Antibody Fv design against methylglyoxal synthase

The antibody covered a surface of bacterial methylglyoxal synthase that took in both ends of the target chain. It combined an acidic C-terminal stretch, an acidic loop, several exposed hydrophobic side chains and a basic edge around the N-terminus.

Target sequence: MLRIAMIAHDGKKADLVSFLLHNKELFKSSQLIATATTGSFLEKAGFKVTKVLSGPSGGDAQIGAKVANGEVDFVFFFRDPLGKHPHEPDVQMLMRLCDVHNIPLATNPASAEYLLKGMIADEHTDI

Starting Fv: VH: QVQLVQSGAEVKKPGASVKVSCKAFGYTLTFRRMHWVRQAPGQGLEWVGWIRPNNGNTRYAQKFQGRVTMTRDTSISTAYMELSRLRSDDTAVYYCARAKGLFEQDSMGYWGQGTMVTVSS VL: DIQMTQSPSSVSASVGDRVTIACQASQSIDDNLNWYQQRPGKAPQLLIYKASTLESGVPSRFSGSGSGTDFTLTINSLQPEDFATYYCQQYWSFPLTFGGGTKLEIK

The two are predicted to dock like this:
């Protein structure tokens, strides 16, 4: 089972949901971990999600700890690059931890599509 | 076909270390987890941990934390498990086992033949 | 840690019998359960994953059922090659944990 962290800033939650719905057969056997509000959007779309705190309340840091502990395989964090975010240090920390632990991270739908295609290609290396 | 071939049996004294190898054939070491599972004589199966070969990330059962190190060398498609400060109750067959697939990372679809490690005083 | 309890610890049956093996988790694991067969002197082999999906090449006489905490492996029309020990294993959370095993002996 893949353990996938899902985070989106407010203006990006619909994009994240749309990405998962477009690829729902690939994610149906995955364990999804999300920040509270993102998780609620995903639940409304029919996904089963384990929720941590909201991003502003430290949810990004909770996901970062899971990344550091090897409990997360992939991170989809659809960021709003134009918004001001009081919890920006937690965002930076999460991204750094993905780099430190060499965990794949996609911050927008285009990158997420390529990451998913790469994951699928690795699935077909058996023969 | 995917094949996992492990190094040969080892006899060790308490306090020593052992390093077991697991060479993969028929696929490239990738994102799929390589698990290590042990089985003491006449006993059941016990999960030791996993390594993700593409990035070297690991997760260990707390029982082995501080004594086990899992590594890999992707250039020769080989995973390793090293267990230090051996005790007599570490006597077991040690298996490497690869995930069945990308979405079944914790369903162990391919198993090595096992490596017997005997720790005797 | 999630404890997995298998029952019975051993069972004797005749060729052609229907055999069931139970596995219980100490908390809900949804359908995140594997079944393995281990023949004497051999490595385990995956039979069933996601509680009920047969691994490729596994005979259709094997089936799995259950969700949450209670799971069953069923062998319809037992064959001589089914003499083995069977293990369940949860993968809801780390550490991954196995049941104690069920030894199936052919009468």
């Amino acid at each position: 089972m893949l353990r996938i962290a899902m985070i989106a800033h407010d203006g990006k939650k619909a994009d994240l949901v749309s990405f998962l719905l477009h690829n729902k057969e690939l994610f149906k056997s995955s364990q999804l971990i999300a920040t509270a509000t993102t998780g609620s959007f995903l639940e409304k779309a029919g996904f089963k999600v384990t929720k941590v705190l909201s991003g502003p309340s430290g949810g990004d840091a909770q996901i970062g700890a899971k990344v550091a502990n090897g409990e997360v395989d992939f991170v989809f964090f659809f960021r709003d690059p134009l918004g001001k975010h009081p919890h920006e240090p937690d965002v930076q920390m999460l991204m750094r931890l993905c780099d430190v632990h060499n965990i794949p991270l996609a911050t927008n739908p285009a990158s997420a599509e390529y990451l998913l295609k790469g994951m699928i290609a690795d699935e077909h290396t058996d023969i | 076909q995917v094949q996992l071939v492990q190094s040969g049996a080892e006899v060790k004294k308490p306090g020593a270390s052992v390093k077991v190898s697991c060479k993969a054939f028929g696929y490239t070491l990738t994102f799929r987890r390589m698990h290590w599972v042990r089985q003491a004589p006449g006993q059941g199966l016990e999960w030791v941990g996993w390594i993700r070969p593409n990035n070297g990330n690991t997760r260990y059962a707390q029982k082995f934390q501080g004594r086990v190190t899992m590594t890999r060398d992707t250039s020769i498609s080989t995973a390793y498990m090293e267990l230090s400060r051996l005790r007599s109750d570490d006597t077991a067959v040690y298996y490497c086992a690869r995930a069945k697939g990308l979405f079944e990372q914790d369903s162990m679809g391919y198993w090595g033949q096992g490596t017997m490690v005997t720790v005797s005083s | 840690d999630i404890q997995m309890t298998q029952s019975p610890s051993s069972v004797s049956a005749s060729v052609g019998d229907r055999v069931t093996i139970a596995c219980q988790a100490s908390q809900s694991i949804d359908d995140n359960l594997n079944w393995y067969q281990q023949r004497p002197g051999k490595a385990p082999q995956l039979l069933i994953y996601k509680a009920s999906t047969l691994e490729s090449g596994v005979p259709s006489r094997f089936s799995g059922s259950g969700s949450g905490t209670d799971f069953t492996l069923t062998i319809n029309s037992l064959q001589p090659e089914d003499f083995a020990t069977y293990y369940c294993q949860q993968y809801w959370s780390f550490p991954l944990t196995f049941g104690g095993g069920t030894k199936l002996e052919i009468k």

All structures and binding effects were computed with a model, and none was measured. Numbering is sequential along each chain and follows no antibody scheme. Antibody residues are marked heavy-chain or light-chain, and all others belong to the target.

In the starting model, heavy-chain R32 and R98 faced the acidic tail, while heavy-chain R33, R52 and R59 faced the loop carrying target E71 and D73. Heavy-chain F31, L102 and F103 covered hydrophobic residues, and the light chain lay over target M1, R3 and K48. This design served as the first lead.

1. With heavy-chain R32K in CDR-H1, predicted affinity was higher. Arginine had formed salt bridges with target E123 and D126 and hydrogen bonds to the backbone of D122 and E123. Lysine kept the D126 bridge, the D122 bond and the packing against E123, while heavy-chain L102 lost contact with target L2. The shorter cation may have fitted more easily, though the contacts alone did not explain the gain. This candidate became the current lead.

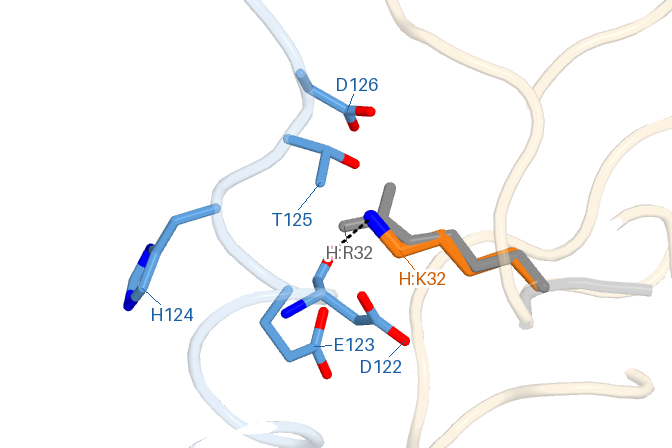
Heavy-chain R32K, with the old side chain in gray, the new one in orange and target D122 through D126 in blue. The close-ups each come from a single predicted structure, whose polar contacts are dashed; the text counts only contacts that most of the models share.

2. Heavy-chain R52Y in CDR-H2 was predicted to be severely damaging. Arginine had rested against target D73 and formed a salt bridge with it, whereas the tyrosine candidate could not be placed reliably on the target. A neutral ring cannot replace that charge pairing, which was the likely cause. The substitution was dropped.

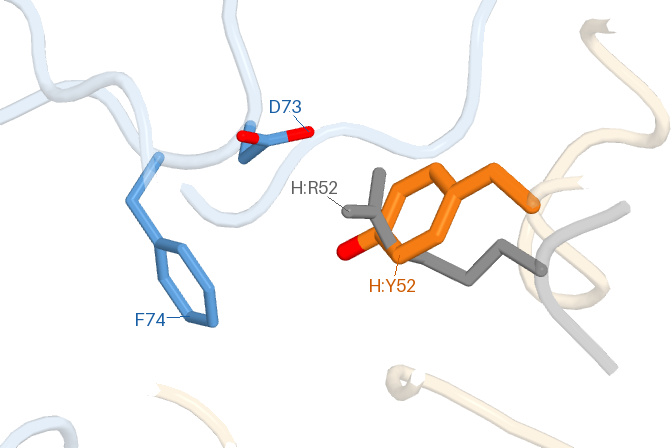
Heavy-chain R52Y beside target D73 and F74.

3. Heavy-chain F31R and K32R, together with light-chain E55Q, were predicted to be neutral. Heavy-chain F31 had lain against target D73, F74 and P104, but its replacement only grazed the area. The restored heavy-chain R32 bridged to D122, E123 and D126, and the light-chain site in CDR-L2 made no lasting contact either way. New contacts with target G70 and H101 accompanied losses at D126 and I127, so opposing effects may have cancelled. The current lead was kept.

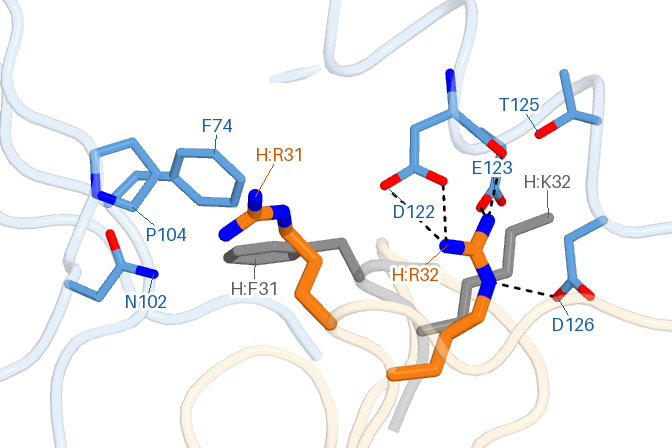
Heavy-chain F31R and K32R with target F74, P104, D122, E123 and D126.

4. A predicted gain followed heavy-chain T30S in CDR-H1 and G101S in CDR-H3. Heavy-chain S30 hydrogen-bonded to target D122, where threonine had only leaned on D122 and T125. Heavy-chain S101, like the glycine, scarcely reached E123. Nearby, heavy-chain E104 left the like-charged E123 and bonded to target S29, although heavy-chain Q105 lost its packing on M1 and L2. Better polar pairing plausibly helped, but neither substitution was tested alone. Both entered the current lead.

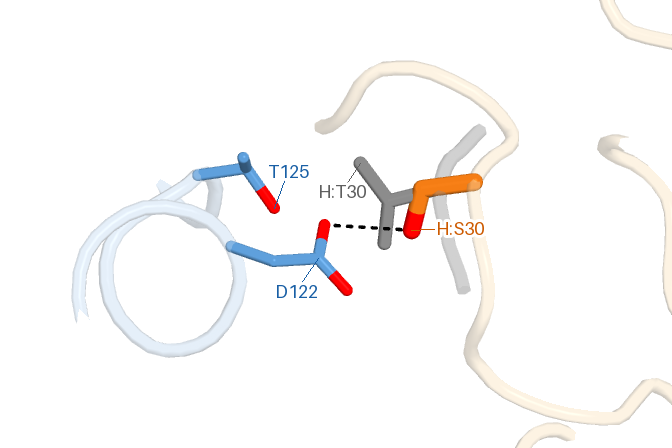
Heavy-chain T30S next to target D122 and T125.

5. Predicted affinity was lower with heavy-chain Y27I in CDR-H1. Isoleucine still touched target D126, as tyrosine had, but heavy-chain V2 lost contact with D126 and heavy-chain F103 with E123. The flat ring may have seated the target's tail better than a branched side chain could. Tyrosine stayed.

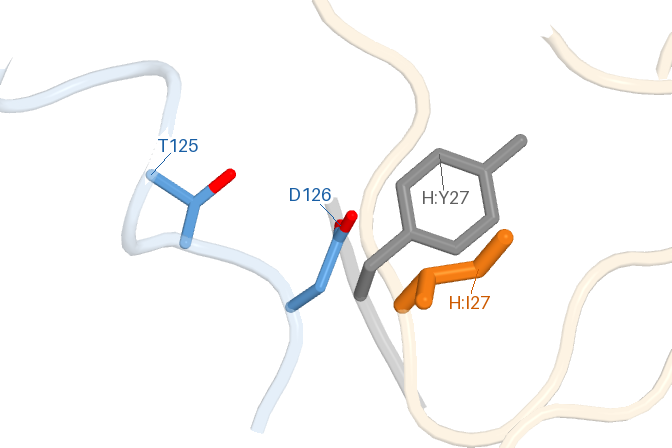
Heavy-chain Y27I alongside target T125 and D126.

6. The combination of heavy-chain F31Y and K100A with light-chain E55Q was predicted to be harmful. Tyrosine added a hydrogen bond to the target D73 backbone and packed against D73 and P104, giving up F74. Neither of the other sites contacted the target consistently, before or after, and heavy-chain E104 lost its bond to S29. The loss could not be assigned to a single substitution, and the candidate was set aside.

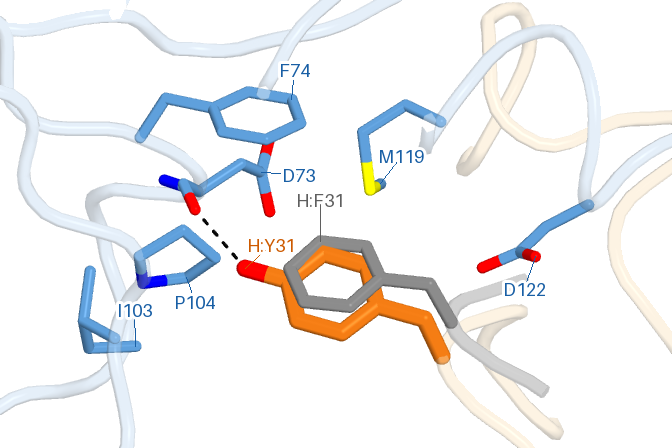
Heavy-chain F31Y among target D73, F74, P104 and D122.

7. Heavy-chain G26R with light-chain N32H and Y91F gave a large predicted loss. The glycine, in CDR-H1, had shared a backbone hydrogen bond with target I127. Light-chain N32 and Y91, in CDR-L1 and CDR-L3, had both touched M1, and the latter's backbone had bonded to R3. Contacts with both target termini were thus at stake, but no dependable complex emerged to show which mattered. The current lead stood.

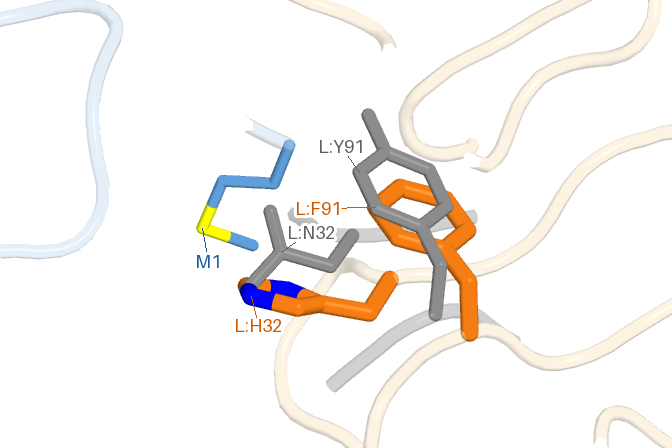
Light-chain N32H and Y91F around target M1.

8. In CDR-L3, light-chain S93D was predicted to be deleterious. Aspartate, like serine, only brushed target R3 and formed no salt bridge. Hydrogen bonds from light-chain Y91 to R3 and heavy-chain R59 to N69 disappeared, while heavy-chain D106 gained one to the M1 backbone. The added charge apparently disturbed existing bonds without finding a partner, and it was not retained.

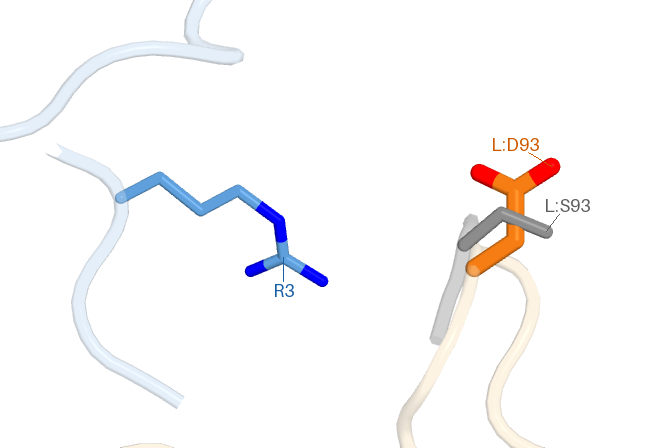
Light-chain S93D near target R3.

9. Heavy-chain F31H lowered predicted affinity. Phenylalanine had covered target F74 and P104, whereas histidine made only glancing contact with D122. Heavy-chain V2, G26 and S30 also lost their contacts with the tail. The smaller, more polar ring probably suited this patch less well. Arginine had been tolerated here in candidate 3, but only alongside changes that may have compensated. The current lead was unchanged.

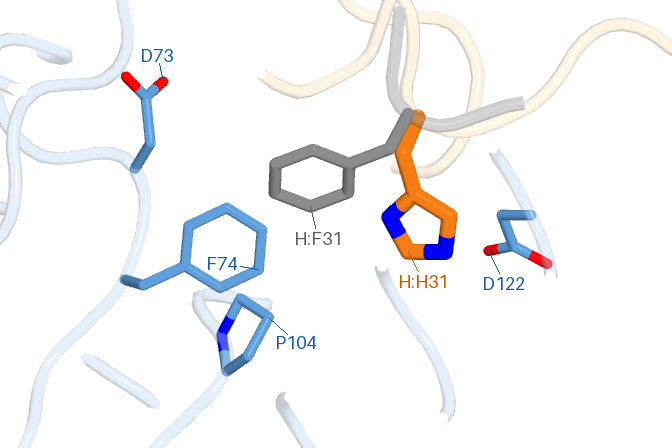
Heavy-chain F31H with target D73, F74, P104 and D122.

10. Heavy-chain E104I in CDR-H3 produced a predicted loss. Glutamate had hydrogen-bonded to target S29, and isoleucine found no stable partner. Heavy-chain L102 and Q105 gained contacts at the target's N-terminus, while light-chain N32 and Y91 lost theirs. The polar bond may have held the loop in a position that suited both chains. Glutamate was kept.

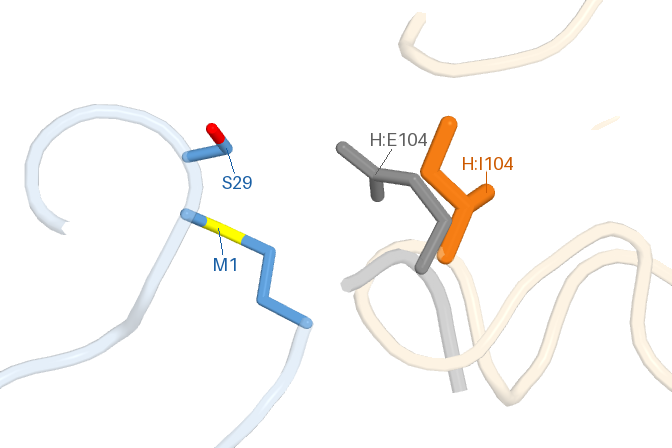
Heavy-chain E104I near target M1 and S29.

11. Together, heavy-chain F31I, R98G and L102V were predicted to be damaging. Isoleucine preserved the packing on target F74 and P104. In CDR-H3, glycine removed the salt bridge to D126, and valine kept hydrophobic contact but lost the backbone bond to E123. Heavy-chain S30 and K32 also lost their bonds to D122. Reduced polar contact with the acidic tail was a plausible cause, though no substitution was isolated. None was carried forward.

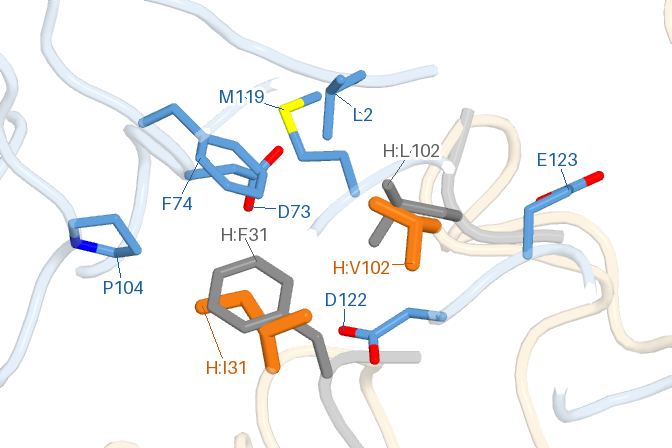
Heavy-chain F31I and L102V with target F74, P104, M119, D122 and E123.

12. Predicted affinity was far lower with heavy-chain Y27S and light-chain D30K. The tyrosine had lain against target D126, and the CDR-L1 aspartate had paired with K48. The new arrangement was too uncertain to read, but losing the ring and setting lysine opposite lysine could each have contributed. The current lead remained in place.

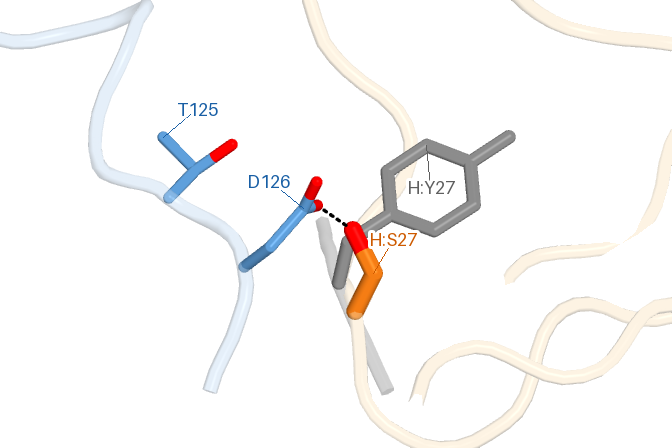
Heavy-chain Y27S beside target T125 and D126.

13. Pairing heavy-chain F31Y with R33K, both in CDR-H1, was predicted to be harmful. Tyrosine retained the packing on target F74 and P104 and bonded to the D73 backbone, and heavy-chain S101 gained a bond to E123. Lysine, however, lost the arginine's salt bridge to D73 while staying near the like-charged target R3. That seemed the likelier liability, although it was not tested separately. The pair was discarded.

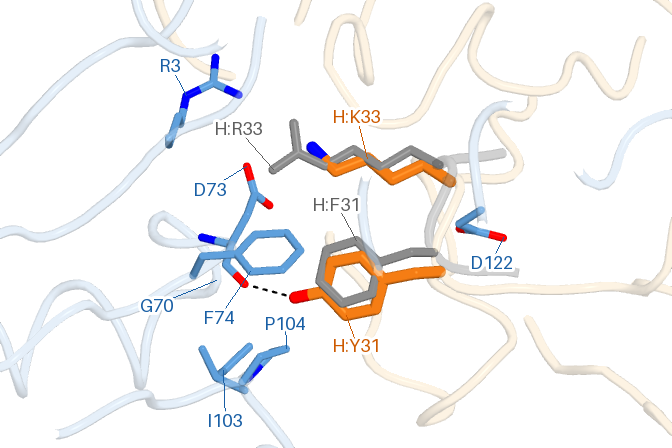
Heavy-chain F31Y and R33K with target R3, D73, F74 and P104.

14. Heavy-chain F31Y and P53L with light-chain E55Q gave a large predicted gain. Tyrosine kept target F74 and P104 covered, added packing and a hydrogen bond at D73, and bonded through its own backbone to D122. Heavy-chain K32 gained a salt bridge to D122, and heavy-chain L102 and F103 added contacts with D122 and E123, respectively. Neither of the other substituted sites touched the target steadily, before or after. This candidate differed from candidate 6 only in having heavy-chain L53 and keeping heavy-chain K100, so one or both mattered, perhaps by shaping the loops. All three substitutions entered the current lead.

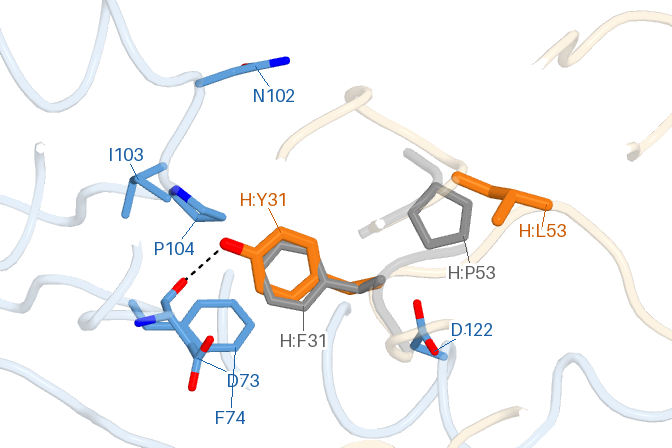
Heavy-chain F31Y and P53L with target D73, F74, N102, P104 and D122.

15. Heavy-chain S30L and R59N were predicted to be strongly deleterious. In the current lead, the serine only skimmed target D122 and T125, while the CDR-H2 arginine bridged to E71 and bonded to the N69 backbone. The candidate yielded no trustworthy bound structure. Asparagine lacks arginine's charge and reach, which may explain the result, but crowding by leucine could not be excluded. Neither was adopted.

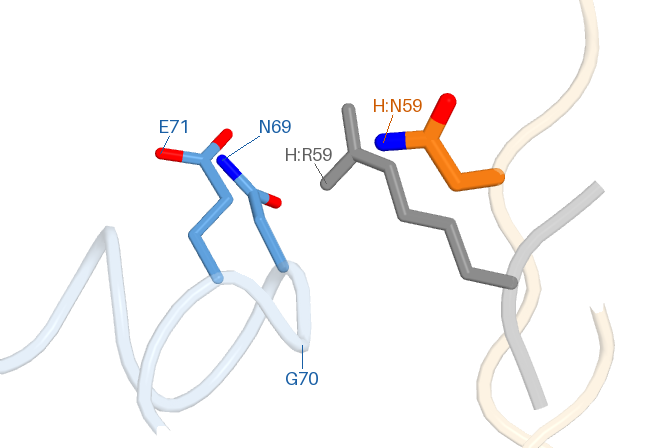
Heavy-chain R59N beside target N69, G70 and E71.

Candidate 14 was the best design overall, with predicted affinity far higher than at the start. It carried heavy-chain T30S, F31Y, R32K, P53L and G101S, plus light-chain E55Q.

Final Fv: VH: QVQLVQSGAEVKKPGASVKVSCKAFGYTLSYKRMHWVRQAPGQGLEWVGWIRLNNGNTRYAQKFQGRVTMTRDTSISTAYMELSRLRSDDTAVYYCARAKSLFEQDSMGYWGQGTMVTVSS VL: DIQMTQSPSSVSASVGDRVTIACQASQSIDDNLNWYQQRPGKAPQLLIYKASTLQSGVPSRFSGSGSGTDFTLTINSLQPEDFATYYCQQYWSFPLTFGGGTKLEIK

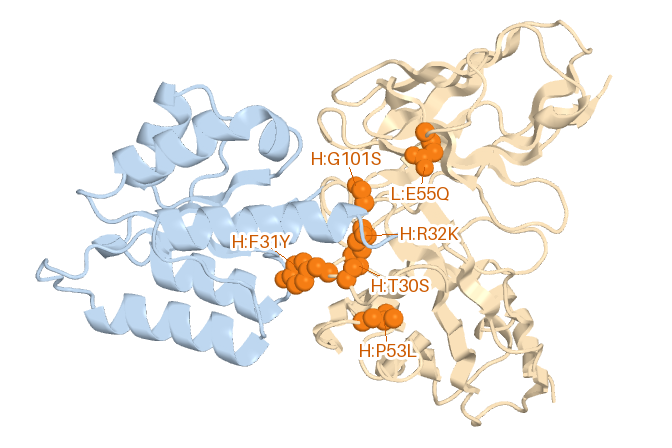
The final complex, with the target in pale blue, the antibody in pale orange and the side chains that differ from the start as orange spheres.

The predictions favored a binder that met this target's acidic residues with well-placed cations: arginines at heavy-chain 33, 52 and 59 for D73 and E71, and heavy-chain K32 and R98 for the tail. Of these, only heavy-chain positions 32 and 52 were tested singly. Over target F74 and P104, they favored phenylalanine or tyrosine at heavy-chain 31, with tyrosine part of a gain only alongside heavy-chain L53 and light-chain Q55. The best model also kept an aromatic ring at heavy-chain 27, serines at heavy-chain 30 and 101, hydrophobic heavy-chain L102 and F103 over M119, and heavy-chain E104 as a partner for S29.

The predictions disfavored removing the salt bridges to target D73, E71, D126 or K48, although most of those losses came in combinations. They also weighed against histidine at heavy-chain 31, isoleucine at heavy-chain 27 or 104, an unpaired acid at light-chain 93, and changing the residues that met target M1 and I127 all at once.